A phenylalanine, set among lysines, an aspartate and an arginine, marks this site on a glyoxalase from Bacteroidota. Facing it is a helical minibinder of 88 residues.

Target sequence: MNRTDKIKACRPHITIKECKNTSGEEQFQNQVLRPILKFQNELLIKLFLSNCKTYKINFTEFSSEEKYEYIDNIFKKDFKIRASFIGTVIALLTLEEFEKYSVNQQLYNKRIIQMLAERLKNQTA

Starting binder: SSEELKKLFEKLIEGFKKDDSDVIGTVLMTVALGIPEVEDLEKLIELIDEAIAEVKKIGKKKKDKEYTKSLISALEDLKAAAEAALAQ

Backbone model:
């Protein structure tokens, strides 16, 4: 089984159904990026908390509001964290999917960061 | 190419003027992933140093000093990666 087959087999079967008028970019987000984020969910949480420890941030001691603000702030301002987390998602693209990602990297990076922050807020705050 | 690298750093600087983290972050990732294919690593390092200097200049006028420091830190790490590649 080649890399493409193995990667597609690992993804969860549950995807968000699309309307007929969904853009190609939104289809890629919903059919490719969201399944990868869901598959990676536990790793992403552990990576986030590990990075907090590395930075000497007592994240668990924050109030829920402080946690929300910290998550938004770190994903806006810390360019190394942004790259690290985007990397965990793009590493699970097939080569064909990577070519599609590469055509509109800026949009897809923005969407990945938005979805990452939302997931972390829901599960750690 | 050197021309493409110059355009990328110009884009990064314009993104910084607008506090556009998506532009900045994408340029940083593009350059970092491209280091193995850069023909003139010494030119890349020069462009990174120029970008650091420009970010410092612009950042003196910005309210959010931590944002400026984060970008400088990321550029310094990018420079270190380029220097490591040059030493090989």
């Amino acid at each position: 089984m080649n890399r493409t087959d193995k990667i597609k087999a690992c993804r969860p079967h549950i995807t968000i159904k699309e309307c007929k008028n969904t853009s190609g970019e939104e289809q890629f987000q919903n059919q490719v990026l969201r399944p990868i984020l869901k598959f990676q969910n536990e790793l992403l949480i552990k990576l986030f908390l590990s990075n907090c420890k590395t930075y000497k941030i007592n994240f668990t001691e924050f109030s829920s509001e402080e946690k929300y603000e910290y998550i938004d702030n770190i994903f806006k301002k810390d360019f190394k964290i942004r790259a690290s987390f985007i990397g965990t998602v793009i590493a699970l693209l097939t080569l064909e999917e990577f070519e599609k990602y590469s055509v509109n990297q800026q949009l897809y990076n923005k969407r990945i960061i938005q979805m990452l922050a939302e997931r972390l807020k829901n599960q750690t705050a | 190419s050197s021309e493409e690298l110059k355009k990328l750093f110009e884009k990064l600087i314009e993104g910084f003027k607008k506090d556009d983290s998506d532009v900045i972050g994408t340029v940083l990732m593009t350059v970092a992933l491209g280091i193995p294919e850069v023909e003139d690593l010494e030119k890349l390092i020069e462009l990174i140093d120029e970008a650091i200097a420009e970010v410092k200049k612009i950042g003196k006028k910005k309210k959010d000093k931590e944002y400026t420091k984060s970008l400088i830190s990321a550029l310094e790490d990018l420079k270190a990666a380029a220097e490591a590649a040059l030493a090989q």

That phenylalanine is the target's F79, and the binder meets it and the surrounding surface mainly with helices 2 and 4. Every substitution is in the binder, and each mutant is made from and compared with the current lead, initially the starting design. All structures are computed, and each effect comes from comparing predicted interfaces, with nothing measured.

## Mutant 1

What does I24V/M29F do in helix 2?

Prediction: The modelled interaction gets much weaker. V24 still lies against target F79, as I24 did, and F29 keeps the methionine's contacts with target A83 and I86 while also reaching I90. The contacts don't explain the loss, and either substitution could be responsible.

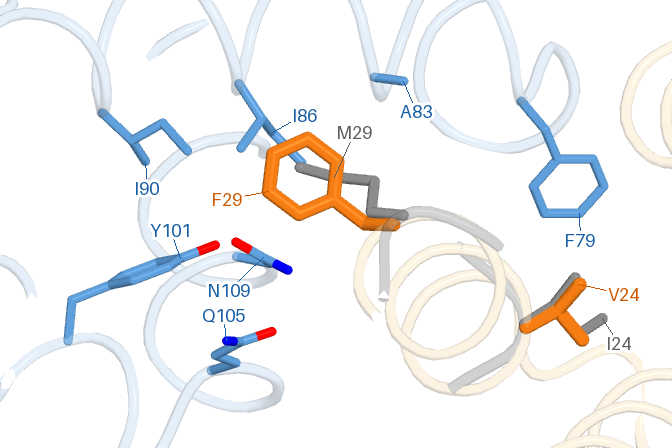
M29F and I24V near target F79, A83, I86 and I90, with old side chains gray, new ones orange and target residues blue. Here and below, any dashes link polar atoms that lie close in one sampled model; a bond that most other predictions lack is treated as absent in the text.

## Mutant 2

How does S21A/M29F/A74M, spanning helices 2 and 4, fare?

Prediction: It comes out far behind, with no reliable placement on the target. In the lead, S21 hydrogen-bonds to the backbone of target K76, M29 rests on A83 and I86, and A74 only grazes F79 and K80. Losing the serine hydroxyl or crowding either of the other positions could explain it.

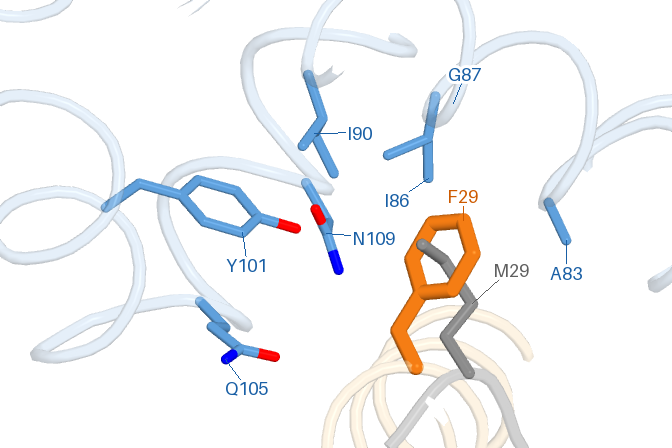
M29F near target A83, I86 and I90.

## Mutant 3

What happens with S70F alone, in helix 4?

Prediction: Binding is greatly reduced in the model, and the binder's position becomes uncertain. S70 hydrogen-bonds to the backbone of target K77. A phenylalanine side chain cannot make that bond, and on this background nothing appears to compensate.

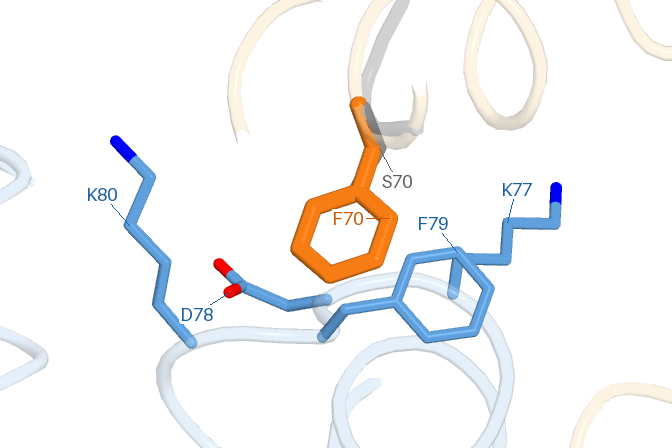
S70F, laid onto the earlier design's pose, near target K77, D78, F79 and K80.

## Mutant 4

What follows from D22A/M29F/Y67F, in helices 2 and 4?

Prediction: The mutant is predicted to bind far more weakly, and no dependable complex forms. Alanine cannot keep D22's salt bridge with target R82. Y67, which lay against target K77 and F79, loses its hydroxyl, and M29 again gives way to a rigid ring. Their separate effects are unknown.

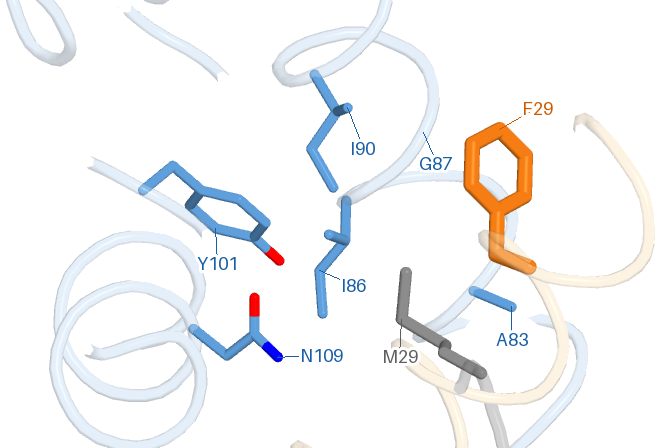
M29F near target A83, I86, I90 and Y101.

## Mutant 5

Does I45L, in helix 3, change anything?

Prediction: Predicted binding is essentially unchanged, so the lead stays. Neither side chain makes lasting contact with the target, and the two are similar in size and hydrophobicity.

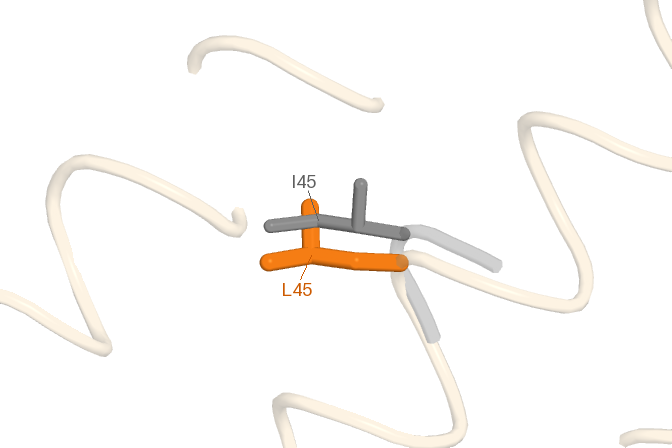
I45L, with no target residue close enough to be drawn.

## Mutant 6

What is the effect of L71F in helix 4?

Prediction: It is predicted to impair binding. Both L71 and F71 sit against target F79. Aromatic rings can pair well, but the space here probably suits leucine's smaller, branched shape better.

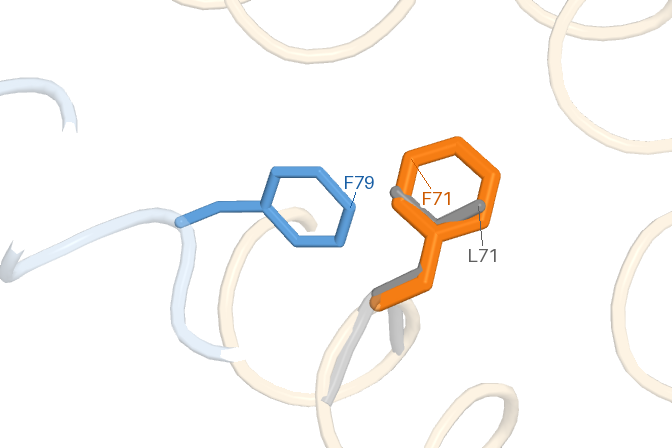
L71F beside target F79.

## Mutant 7

How does G34K, in helix 2, compare?

Prediction: The modelled interaction gets stronger, and G34K is carried into the current lead. Neither residue keeps up a contact with the target, so the effect seems indirect. Lysine favors a helix more than glycine does, though that explanation is only a possibility.

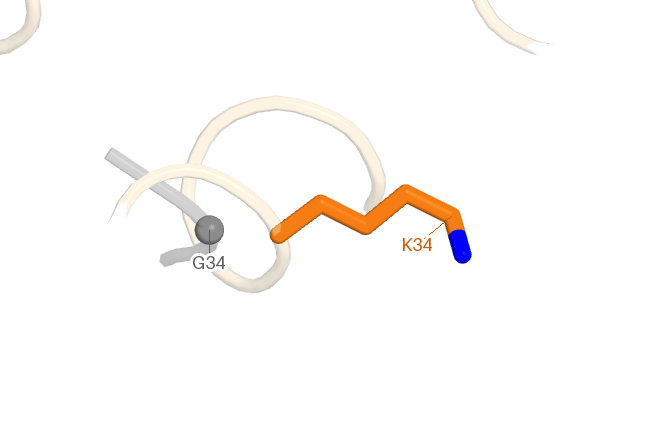
G34K, with no target residue close enough to be drawn.

## Mutant 8

With K34 in place, what does S70F do?

Prediction: It falls far behind in the prediction, without a trustworthy binding position. The serine in this lead hydrogen-bonds to the backbone of target K77 and F79. K34 evidently does not make up for exchanging it for a ring.

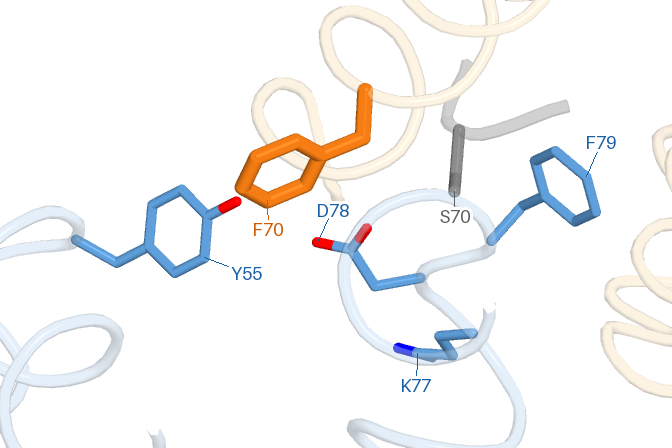
S70F near target Y55, K77, D78 and F79.

## Mutant 9

What comes of the charge reversal K11E in helix 1?

Prediction: The modelled interaction stays about the same, and the lead keeps K11. That lysine hydrogen-bonds to target Q106, whereas glutamate makes no persistent contact. The bond therefore seems to contribute little.

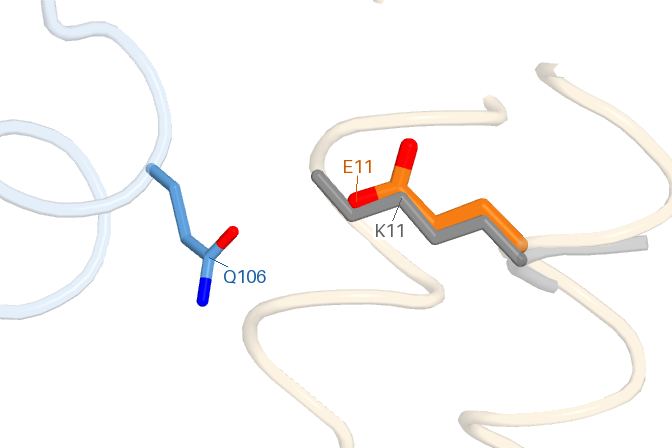
K11E near target Q106.

## Mutant 10

What does S21I do in helix 2?

Prediction: Predicted binding drops sharply, and the binder cannot be placed with confidence. S21 nestles against target K76 and F79, hydrogen-bonding to the K76 backbone and, through its own backbone, to R82. Isoleucine is bulkier and has no hydroxyl, which suggests that this spot needs a small polar residue.

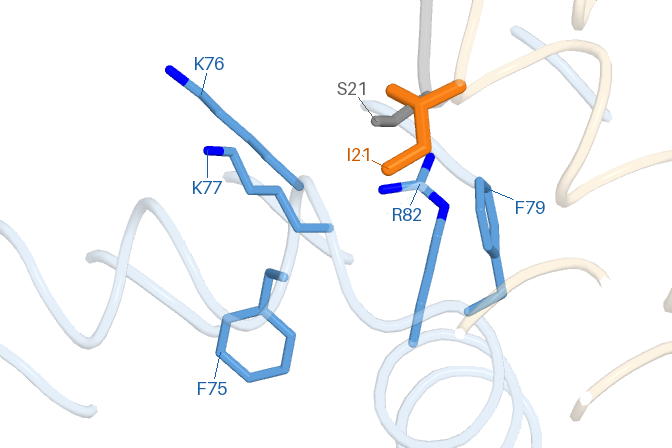
S21I near target K76, F79 and R82.

## Mutant 11

How does T26L/M29N/D64N, in helix 2 and a loop, turn out?

Prediction: The modelled interaction gets far weaker, leaving no settled arrangement. Leucine cannot make T26's hydrogen bond to target N109, N29 brings a polar amide to the nonpolar A83 and I86, and N64 lacks the charge for D64's salt bridge with K77. Any of these might be costly.

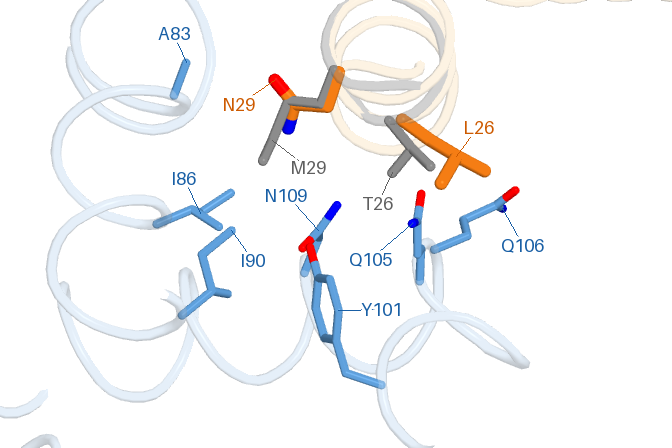
M29N and T26L, laid onto the earlier design's pose, near target A83, I86, Q105, Q106 and N109.

## Mutant 12

What about L5F/L33F, in helices 1 and 2?

Prediction: The pair is predicted to improve binding and joins the current lead. L33 had no regular contact with the target, but F33 reaches I90, extending the hydrophobic interface. Position 5 stays clear of the target with either residue. The new contact is a plausible cause, although neither substitution is tested alone.

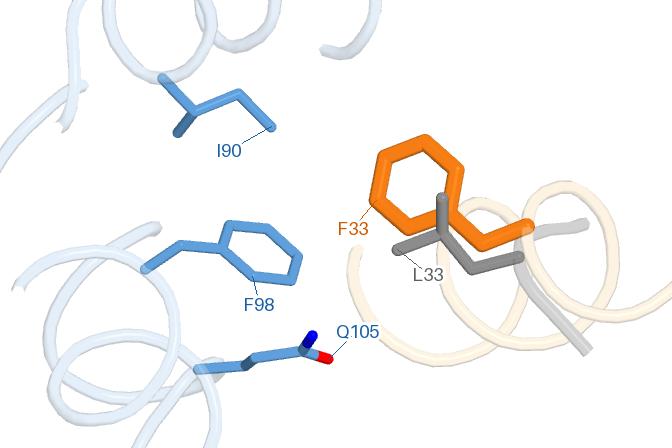
L33F near target I90, F98 and Q105.

## Mutant 13

Where do the conservative helix 2 substitutions D22N/I24L/L28I leave the design?

Prediction: It is expected to bind more weakly. N22 trades the salt bridge with target R82 for a hydrogen bond, and adds bonds to the backbone of Q106 and K110. L24 and I28 still touch target F79, while binder S21 loses its backbone bond to R82. The lost charge pairing may matter, as may the altered shapes around F79.

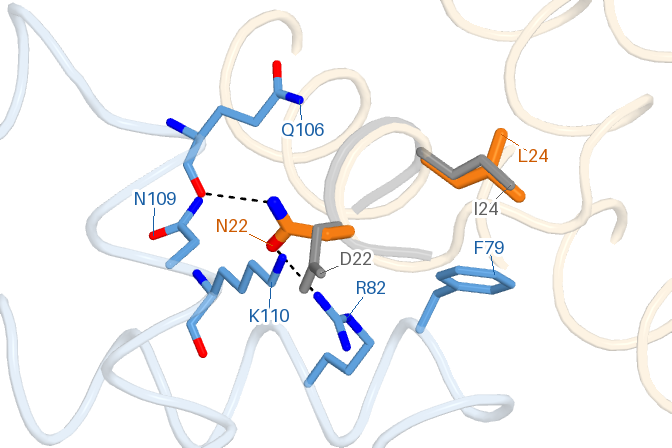
D22N and I24L near target F79, R82, Q106 and K110.

## Mutant 14

With F5 and F33 now present, how does S70F behave?

Prediction: Predicted binding is greatly reduced, and the complex is poorly defined. The serine's hydrogen bond to the backbone of target K77 is given up, and the added packing on I90 apparently cannot offset the change.

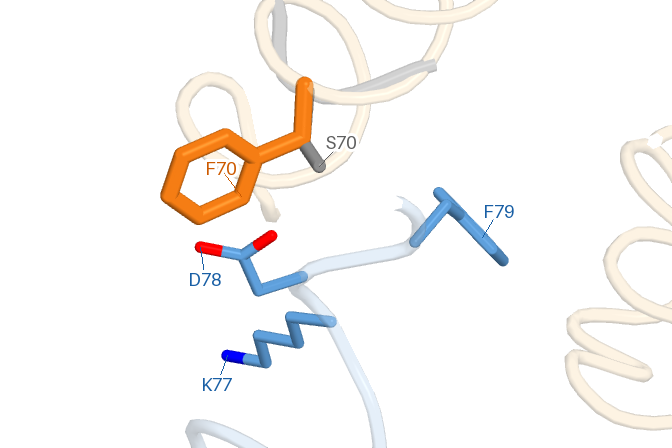
S70F, laid onto the earlier design's pose, near target K77, D78 and F79.

## Mutant 15

What results from K34G/S70N, in helices 2 and 4?

Prediction: It comes out about level in the prediction, and the lead stands. N70 preserves the hydrogen bond to the backbone of target K77 and also leans on that residue, while binder S21 loses touch with F79. Position 34 remains out of contact. Asparagine seems tolerated, though it could be masking a cost of restoring glycine.

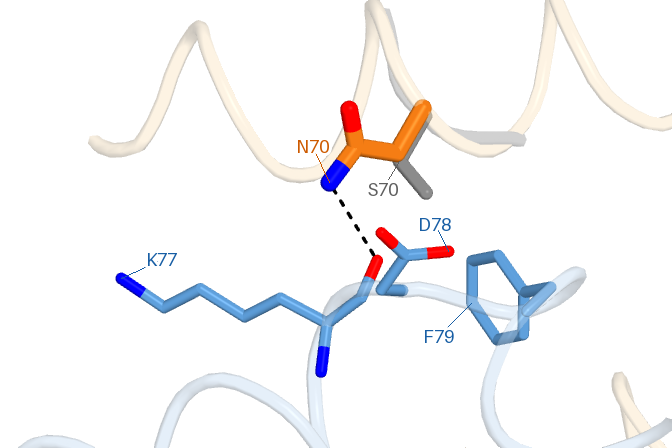
S70N near target K77, D78 and F79.

## Mutant 16

How does T30S/D77P, in helices 2 and 4, perform?

Prediction: The modelled interaction gets weaker. S30 retains the threonine's hydrogen bond to target Q105. Binder D77 formed a salt bridge with target K80, which P77 only brushes. Since proline also disrupts helices, it is the likelier cause, though it is not isolated.

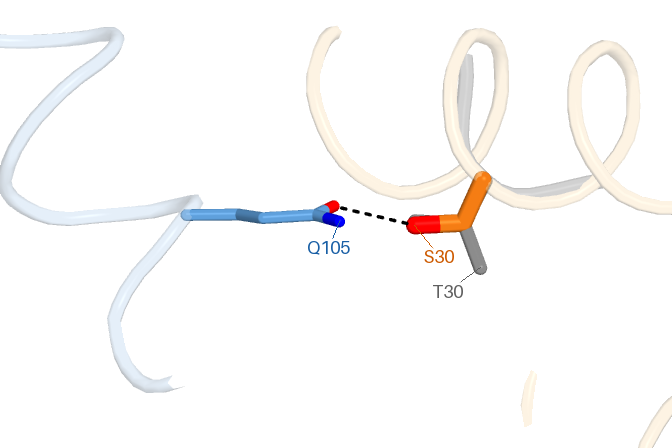
T30S beside target Q105.

## Mutant 17

What does A32E/K43E/S70F, spread over helices 2, 3 and 4, produce?

Prediction: It is predicted to bind more tightly and becomes the current lead. F70 replaces the serine's backbone hydrogen bond with packing against target K77 and D78. Binder E66 gains a salt bridge with K77 and Y67 now touches K76, while S73 loses its hydrogen bond to K80.

Neither position 32 nor 43 holds a contact with the target, before or after. Yet S70F alone is strongly disfavored on the same background, so one or both glutamates change how it fares. Added negative charge may suit this lysine-rich site, but the contacts don't establish that.

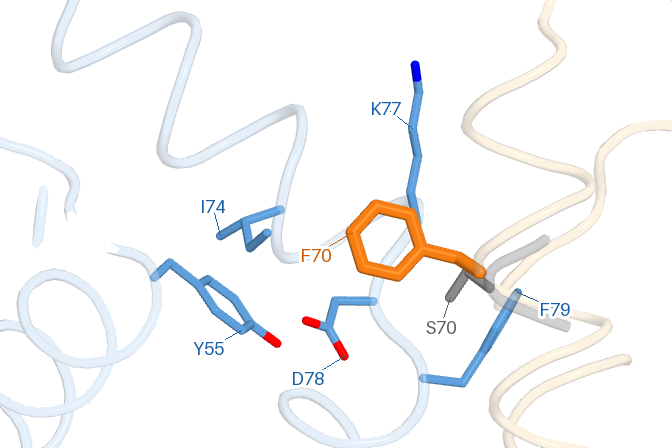
S70F near target Y55, I74, K77, D78 and F79.

## Mutant 18

What is the effect of L28I/M29E/F70L, in helices 2 and 4?

Prediction: It is predicted to impair binding severely, with no convincing docked structure. E29 brings a charge to where methionine met target A83 and I86, a likely penalty. The substitutions also reshape L28's contact with F79 and remove the ring that lay on K77 and D78, so the cause remains open.

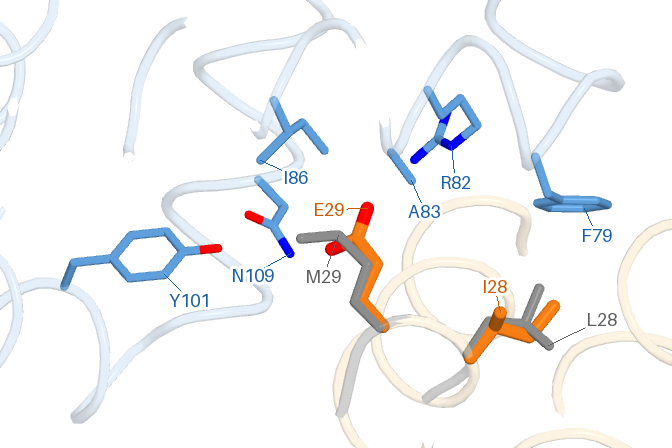
M29E and L28I, laid onto the earlier design's pose, near target F79, A83 and I86.

## Mutant 19

What do the helix 2 substitutions T26S/L28P/M29F bring?

Prediction: The mutant comes out far behind, and the model finds no reliable fit. Serine lacks the methyl group of T26, which rested on target Q105 and Q106. Proline replaces a leucine that touched F79 and may distort the helix, while F29 changes the side chain facing A83 and I86. None can be singled out.

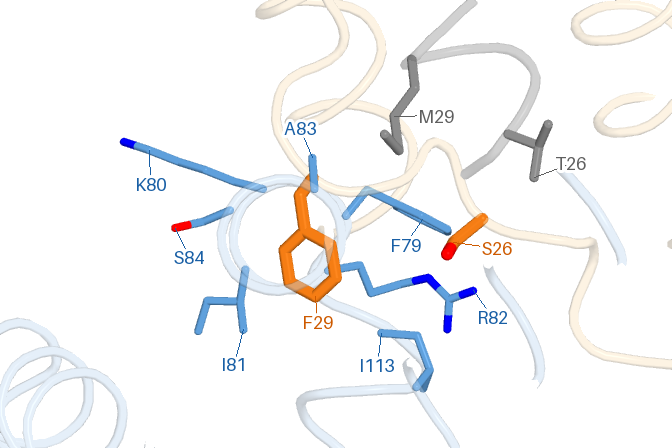
M29F and T26S, laid onto the earlier design's pose, near target F79, R82 and A83.

## What this target wants

The best design is mutant 17, which carries L5F/A32E/L33F/G34K/K43E/S70F. Its interface is modelled with confidence, and it is predicted to bind far more tightly than the starting design.

Final binder: SSEEFKKLFEKLIEGFKKDDSDVIGTVLMTVEFKIPEVEDLEELIELIDEAIAEVKKIGKKKKDKEYTKFLISALEDLKAAAEAALAQ

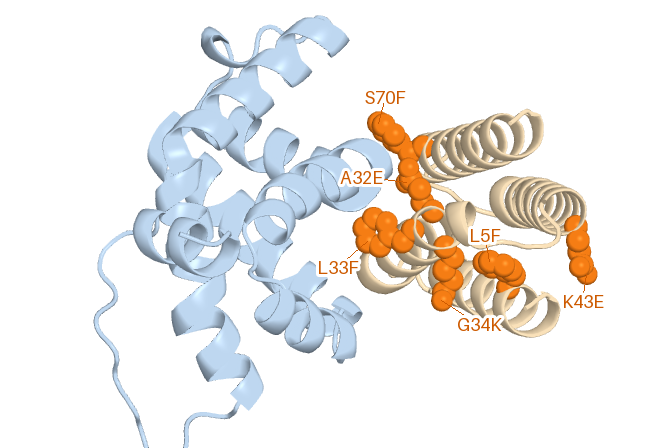
The whole final complex, with the target pale blue, the binder pale orange and side chains that differ from the start as orange spheres.

The predictions favor a hydrophobic cradle for target F79, formed by binder I24, L28, Y67, L71 and A74, with leucine preferred to phenylalanine at 71. They favor flexible, nonpolar M29 against target A83 and I86, extended by F33 on I90. Every mutant replacing M29 falls far behind, although each carries other substitutions too.

Around this core, the favored designs keep a small hydroxyl-bearing residue at 21 for the backbone of target K76, and threonines at 26 and 30 for N109 and Q105. Acidic residues answer the target's positive charges, with D22 on R82, and D64 and E66 on K77. At position 70, serine or apparently asparagine can bond to the backbone of target K77, while phenylalanine is favored only in the company of A32E/K43E.

The predictions argue against bulk at 21 and, less directly, against polar residues at 29, prolines in the contacting helices and neutralizing the acidic partners. They also favor judging each substitution on its background, because residues that make no steady contact with the target can change the outcome.